Nanobody mutations against a Neisseriaceae DUF4240 domain-containing protein

The site on this Neisseriaceae DUF4240 domain-containing protein posed a mixed chemical problem. A binder had to cover aromatic and aliphatic side chains on helices while accommodating the amides, carboxylates and loop backbone around them. All structures and outcomes here were computed rather than measured, and may be mistaken.

Target sequence: MINLFNSKEEFFSFFLNEEWSISKKFLDDKSWNAIPVPNTLTLIESEWLSNSIHSLGFDHYIEFTFEYEGDIYQRKIANNQENIFYSDFNNLQSYIIITNENLDFIYFRNQNNLYHLFCGKYDFIYNCVKCSNRMAKEIFFSYGVYDYNEQNDEHYYLKKIWEYYKS

Starting nanobody: QVQLQESGGGLVQPGGSLRLSCAASGSGFSRYTFGWYRQPPGKQREWVATIEPGGDTLYADSVKGRFAISRDNAKNTVYLQMNDLKPEDTAVYYCNAVLGRDLSWGQGTQVTVSS

Here is the predicted structure of the unmutated complex.
């Protein structure tokens, strides 16, 4: 997978927008949706993601990890709940992308652990999140402290993330 | 932000038990996900166990059935009960706490399993 890119900059521009999140261009080119989820990956989400990868016919996944403008590390990892969870929690404070050789889906978590994304076709997203868009919005803003009376950079950032993907 | 301090390490014989504590200072303890990690001599740090705010846990295969992670929100403390200890459990043990941007690590406590 990483051999498809002539440089790390080419990798970044393929997946990411200027704010270092999965770009709408990438999503639109694949006719995909994305749903933001707060904080780090949960134990139940790691089980659902593992099951969804298995349903796509894969016993493994591809992990990309990198820091802002840093080198990209790729690993091929056996698919189960523990490995999925460990990929996320062994790489705290790094960007992580989990996918497969076919690019059938993207799991992404931002460098600051503020949110993660499930990106893919409708059925993939539903299997990873298992709720309506209305419920997902409530969940997303329940973990971030959202206070209209308090202008916090993190609260504003999370609002922009939601609006970018679910506008 | 929480600050973390591990304690309870020491020398123990194979088959023995130890209980590690991770005391947290600061606000918001009940919202954090906590983990225990260990670094064996000459090896990279490896994950041991995690506990979520709601009390759900997950363990590395090497410690399942022998170790138990728990949290006491009233005391702002996370524990690692280690039973049936083996020489390969010898390591510096670290706790961490994660909530969004807030990531904190303790200083570590040494566990040595030796006859």
């Amino acid at each position: 997978m990483i051999n498809l890119f002539n440089s790390k900059e080419e990798f970044f521009s393929f997946f990411l927008n200027e704010e270092w999140s999965i770009s709408k261009k990438f999503l639109d080119d694949k006719s995909w949706n994305a749903i933001p989820v707060p904080n780090t990956l949960t134990l139940i989400e790691s089980e659902w993601l593992s099951n969804s990868i298995h349903s796509l016919g894969f016993d493994h996944y591809i992990e990309f990890t990198f820091e802002y403008e840093g080198d990209i590390y790729q690993r091929k990892i056996a698919n189960n709940q523990e490995n999925i969870f460990y990929s996320d929690f062994n790489n705290l404070q790094s960007y992580i992308i989990i996918t497969n050789e076919n690019l059938d889906f993207i799991y992404f978590r931002n460098q600051n652990n503020l949110y993660h994304l499930f990106c893919g076709k409708y059925d993939f997203i539903y299997n990873c999140v298992k709720c309506s868009n209305r419920m997902a919005k409530e969940i997303f803003f329940s973990y971030g402290v959202y206070d209209y009376n308090e202008q916090n950079d993190e609260h504003y950032y999370l609002k922009k993330i939601w609006e970018y993907y679910k506008s | 932000q929480v600050q973390l301090q591990e304690s309870g390490g020491g020398l123990v014989q194979p088959g023995g038990s130890l209980r590690l504590s991770c005391a947290a200072s600061g606000s918001g303890f009940s919202r954090y996900t906590f983990g225990w990690y260990r670094q064996p001599p000459g090896k990279q740090r490896e994950w041991v166990a995690t506990i979520e705010p709601g009390g759900d846990t997950l363990y590395a295969d090497s410690v399942k059935g022998r170790f138990a992670i728990s949290r006491d929100n009233a005391k702002n403390t996370v524990y690692l009960q280690m039973n049936d200890l083996k020489p390969e459990d010898t390591a510096v043990y670290y706790c961490n706490a994660v909530l969004g941007r807030d990531l904190s690590w303790g200083q570590g406590t040494q566990v040595t399993v030796s006859s």

Residues were numbered sequentially along each chain, not by an antibody scheme. Initially, binder Thr33, Trp47, Thr50 and Leu58 covered target Leu43, Phe85, Tyr86 and Phe89, while CDR3 reached target Asn39, Leu92 and Glu154. Each round mutated the baseline, meaning the best nanobody so far.

1. Arg31Glu, Thr50Leu, Val98Gln and Arg101Gln together scored far below the starting design. No reliable binding pose emerged. Binder Arg101 had formed a salt bridge with target Glu154, and Val98 had rested against target Leu92. Glutamine offered neither the charge nor the nonpolar surface, although no single mutation could be blamed.

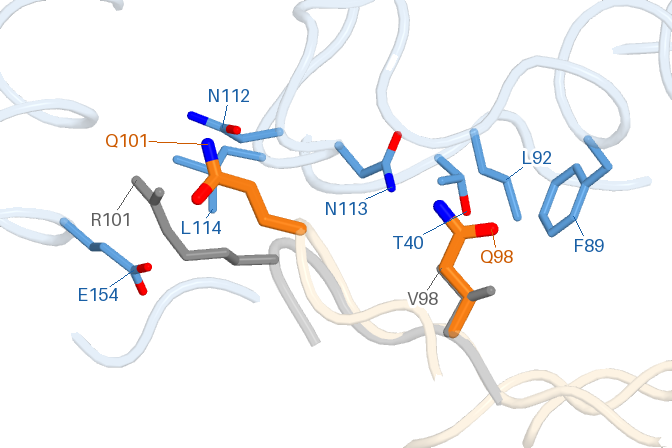
Arg101Gln and Val98Gln overlaid on the earlier pose near target Leu92, Leu114 and Glu154, with old side chains gray, new ones orange and target residues blue. Dashes in these pictures mark polar contacts in a single prediction; the text goes by what most predictions agree on, which may be fewer bonds.

2. Tyr59Ser was expected to help and became part of the baseline. Both side chains at this CDR2 position only grazed target Glu82, but binder Trp47 now packed against that glutamate, and binder Asp61 gained a backbone hydrogen bond to it. The smaller residue may have let the neighbouring framework settle closer.

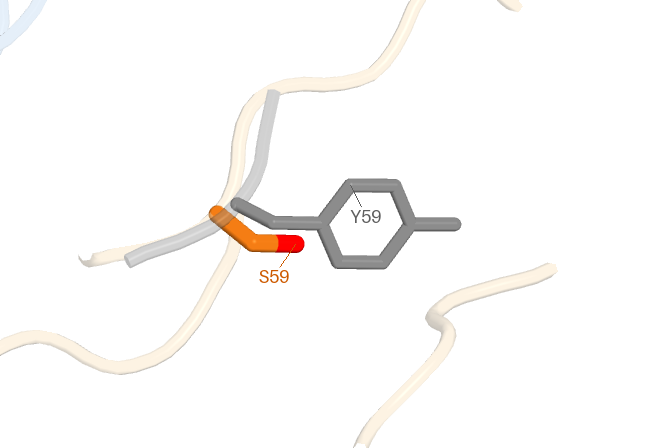
Tyr59Ser, with no target residue near enough to be drawn.

3. Asn96Tyr weakened the modelled interaction and was dropped. The CDR3 asparagine had brushed target Leu92, whereas tyrosine lay against target Phe89, and binder Gly100 gained a backbone hydrogen bond to target Asn113. These added contacts did not explain the loss.

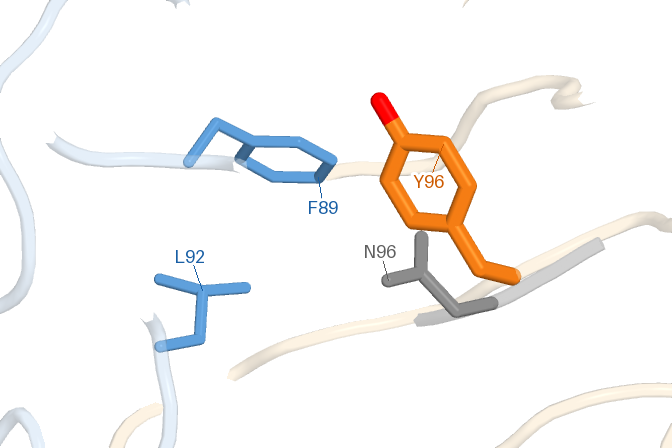
Asn96Tyr beside target Phe89 and Leu92.

4. Arg31Ile, Asp56Phe, Asn96Phe and Asp102Tyr were expected to hurt greatly. The variant could not be placed with confidence. In CDR1, Arg31 had hydrogen-bonded to the backbone of target Gly144, which an isoleucine side chain could not do. The other three positions had made little or no contact.

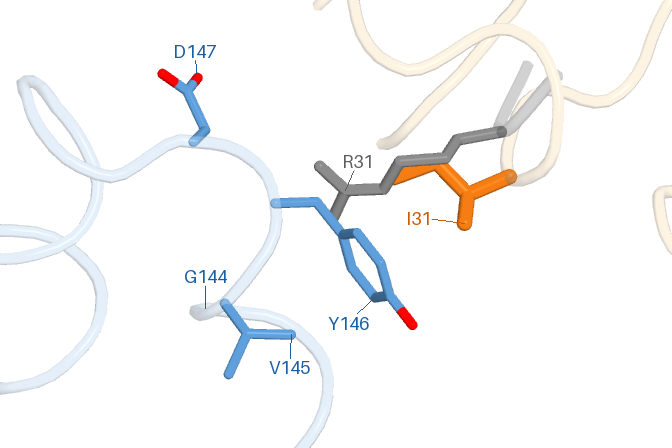
Arg31Ile near target Gly144, Tyr146 and Asp147.

5. With Glu52Gln, Leu99Ile, Gly100Asp and Arg101Lys, the design scored far below the baseline. Its pose was uncertain. Binder Glu52 had hydrogen-bonded to the backbone of target Leu43, Gly100 to target Asn39, and Arg101 to target Asn112. Lysine retained the charge, but aspartate may have crowded the loop or repelled nearby target Glu154.

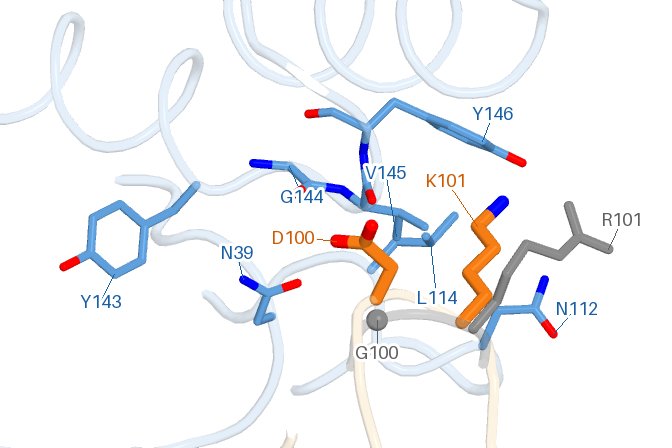
Gly100Asp and Arg101Lys overlaid on the earlier pose near target Asn39, Asn112 and Leu114.

6. Thr50Arg alone made the modelled interaction much weaker. No dependable pose remained. The CDR2 threonine had sat against target Phe85, so a long, charged side chain probably fitted poorly into this hydrophobic patch.

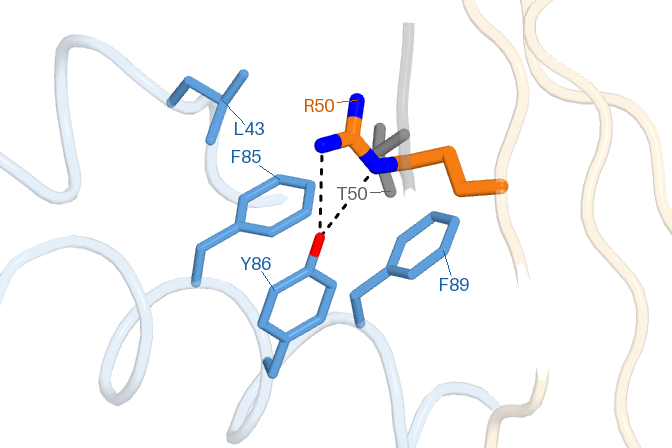
Thr50Arg among target Leu43, Phe85, Tyr86 and Phe89.

7. The combination of Thr50Phe, Asp56Ser, Ser59Phe and Asn96Ala scored far below the baseline. Binder Phe50 reached target Leu43 and Phe89 as well as Phe85, but binder Trp47 lost target Phe85 and binder Leu103 lost target Gln93. Positions 59 and 96 also gave up their faint contacts. The ring at position 50 may have displaced its neighbours.

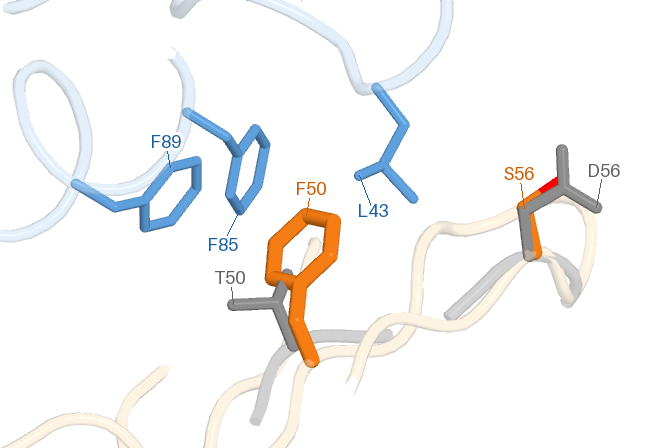
Thr50Phe and Asp56Ser with target Leu43, Phe85 and Phe89.

8. Leu99Tyr strengthened the modelled interaction and was carried forward. Leucine at this CDR3 position had only skimmed target Asn39, whereas tyrosine hydrogen-bonded to the backbone of target Gly144. Its longer reach and polar tip probably suited that loop.

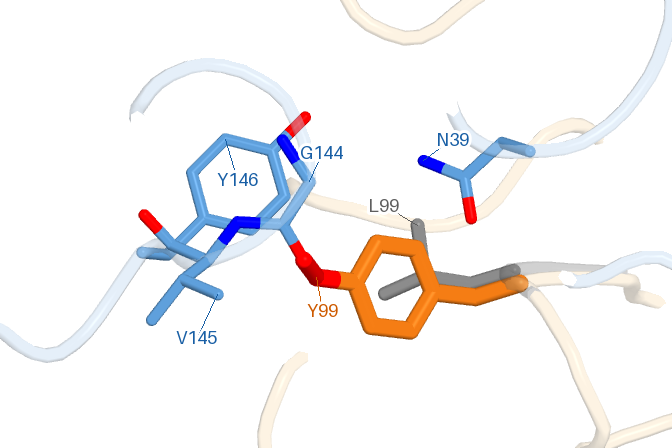
Leu99Tyr near target Asn39 and Gly144.

9. Thr50Val scored about level with the baseline and was not retained. Replacing the hydroxyl with a methyl kept target Phe85 and added Leu43, while binder Tyr37 gained a hydrogen bond to the backbone of target Phe89. Binder Trp47 and Leu58 both lost target Phe85, perhaps cancelling those gains.

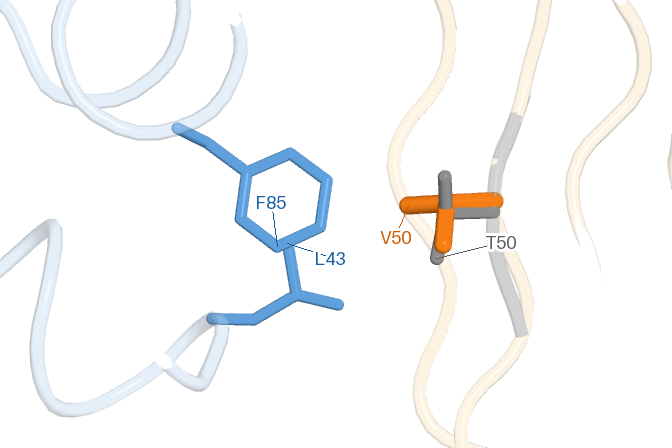
Thr50Val beside target Leu43 and Phe85.

10. Thr50Val, Leu58Trp, Ser59Tyr and Tyr99His were expected to hurt substantially. Unlike leucine, Trp58 in CDR2 missed target Phe85. Binder His99 traded the hydrogen bond to target Gly144 for one to Asn39 and packing against Tyr143. Two earlier favorable mutations were removed at once, which plausibly contributed.

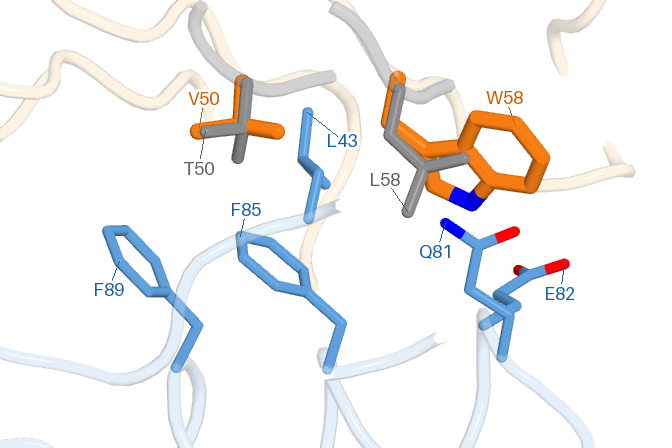
Leu58Trp and Thr50Val with target Leu43, Gln81, Phe85 and Phe89.

11. After Thr50Tyr, Glu52Tyr, Tyr99Asn and Arg101Lys, the modelled interaction became far weaker. No pose was convincing. Two large rings replaced CDR2 residues that had met target Phe85, Thr42 and Leu43, while the CDR3 partners of target Gly144 and Glu154 also changed. Their effects could not be separated.

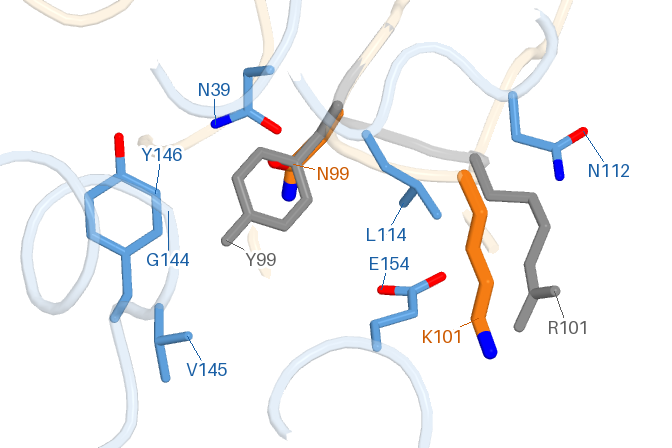
Arg101Lys and Tyr99Asn overlaid on the earlier pose near target Asn112, Gly144 and Glu154.

12. A variant carrying Pro53Lys, Ser59Ala, Tyr99Leu and Gly100Ser scored far below the baseline. CDR3 lost its hydrogen bonds to target Gly144 and Asn39, and Ser100 made only glancing contacts. Contacts at binder positions 53 and 59 were unchanged, pointing tentatively to CDR3, although removing proline could also have loosened CDR2.

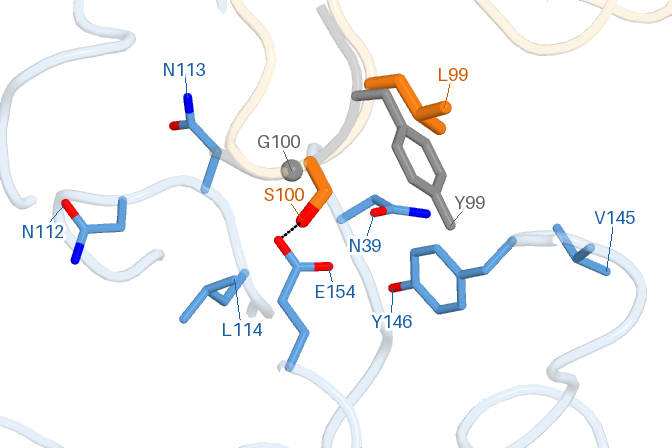
Gly100Ser and Tyr99Leu near target Asn39, Asn113 and Tyr146.

13. Val98Met by itself was expected to hurt severely. Methionine met target Phe89 and Leu92 as valine had, but binder Arg101 lost its backbone pairing with target Asn112, and binder Leu58 lost target Gln81. Although binder Tyr37 gained a hydrogen bond, the longer, unbranched side chain may have shifted CDR3.

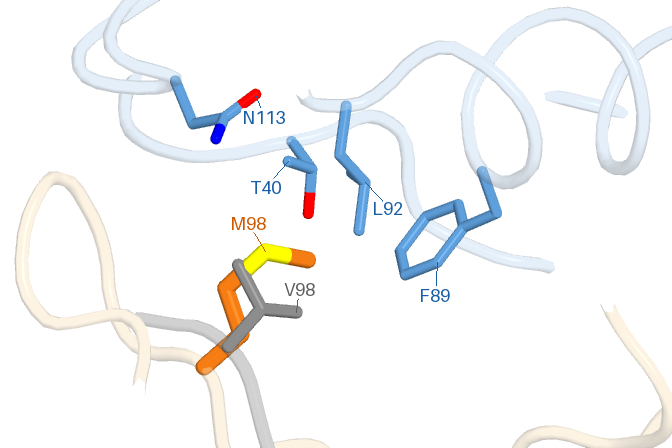
Val98Met beside target Phe89 and Leu92.

14. Together, Thr57Trp, Val98Ile, Tyr99Thr and Leu103Phe greatly weakened the modelled interaction. The binding geometry was unresolved. Binder Val98 and Leu103 had both leaned on target Leu92, so enlarging them may have caused crowding, and Thr99 was probably too short to reach target Gly144.

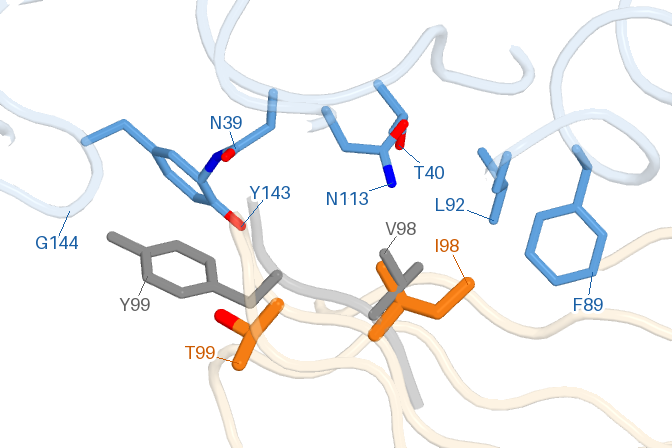
Val98Ile and Tyr99Thr near target Phe89, Leu92 and Gly144.

15. Asp56Ser left the modelled interaction essentially unchanged, and the baseline stood. Either CDR2 residue made only marginal contact with target Leu43, suggesting that the charge mattered little. Binder Tyr37 again gained a hydrogen bond to the backbone of target Phe89, without evident benefit.

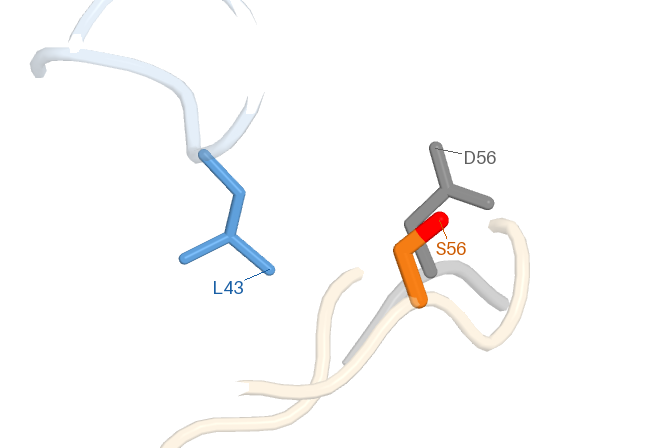
Asp56Ser near target Leu43.

16. Thr50Val, Asp56Ser, Thr57Ile and Leu103His scored above the baseline, and all four were kept. Binder Val50 now met target Leu43 and Phe89 besides Phe85. Binder Tyr37 and Asn96 also packed against Phe89, and Tyr37 hydrogen-bonded to target Asn90, though binder Trp47 and Leu58 lost Phe85. Binder Ser56 and Ile57 only brushed Leu43, while His103 kept target Leu92 but lost Gln93. Since the first two mutations had been neutral individually, the gain presumably came from the others or from the combination.

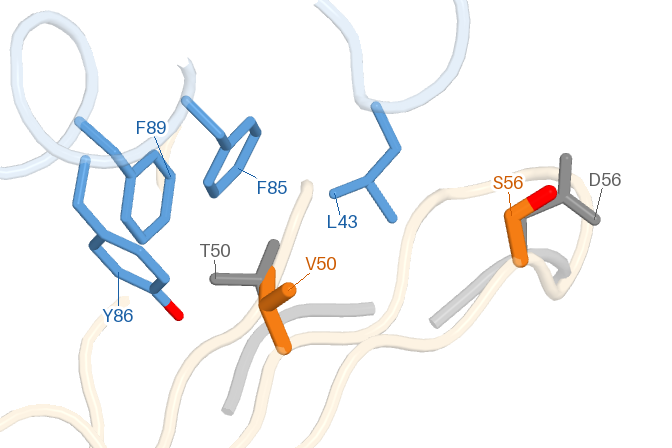
Thr50Val and Asp56Ser with target Leu43, Phe85, Tyr86 and Phe89.

17. Arg31His, Val50Phe, Tyr99Met and Gly100Leu were expected to hurt markedly. No trustworthy pose was found. In the baseline, binder Arg31 had formed a salt bridge with target Asp147, and Tyr99 had hydrogen-bonded to target Gly144. Their replacements were unlikely to preserve those bonds, and bulk at positions 50 and 100 may have added strain.

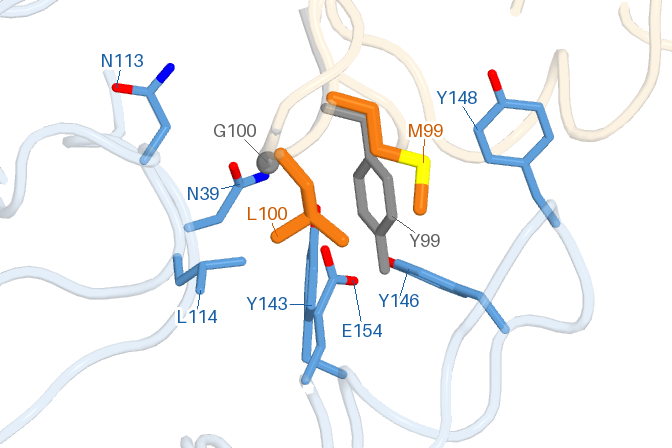
Gly100Leu and Tyr99Met near target Asn39, Tyr143 and Tyr146.

The best design came from round 16 and scored far above the start, with a confidently predicted interface. It carried Thr50Val, Asp56Ser, Thr57Ile, Tyr59Ser, Leu99Tyr and Leu103His.

Final nanobody: QVQLQESGGGLVQPGGSLRLSCAASGSGFSRYTFGWYRQPPGKQREWVAVIEPGGSILSADSVKGRFAISRDNAKNTVYLQMNDLKPEDTAVYYCNAVYGRDHSWGQGTQVTVSS

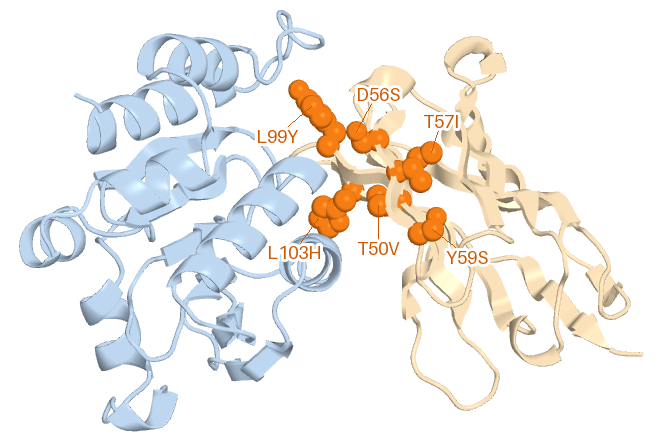
The final complex, with the target pale blue, the binder pale orange and side chains that differ from the start as orange spheres.

The predictions favored compact side chains over the target's hydrophobic centre: binder valine or threonine at 50 against target Phe85, and valine at 98 against Phe89 and Leu92. Binder Thr33, Tyr37, Trp47 and Leu58 completed that cover, and serine was preferred to tyrosine at 59. Around the rim, they favored tyrosine at binder position 99 for the backbone of target Gly144. The best design also retained binder Glu52 for the backbone of target Leu43, Gly100 for Asn39, and Arg31 and Arg101 for Asp147 and Glu154, although these four were only ever mutated in groups. The predictions disfavored arginine at 50, tyrosine at 96 and methionine at 98, and, less conclusively, aromatic rings at 50 or a side chain at 100. Extra contacts from a larger residue did not by themselves predict stronger binding.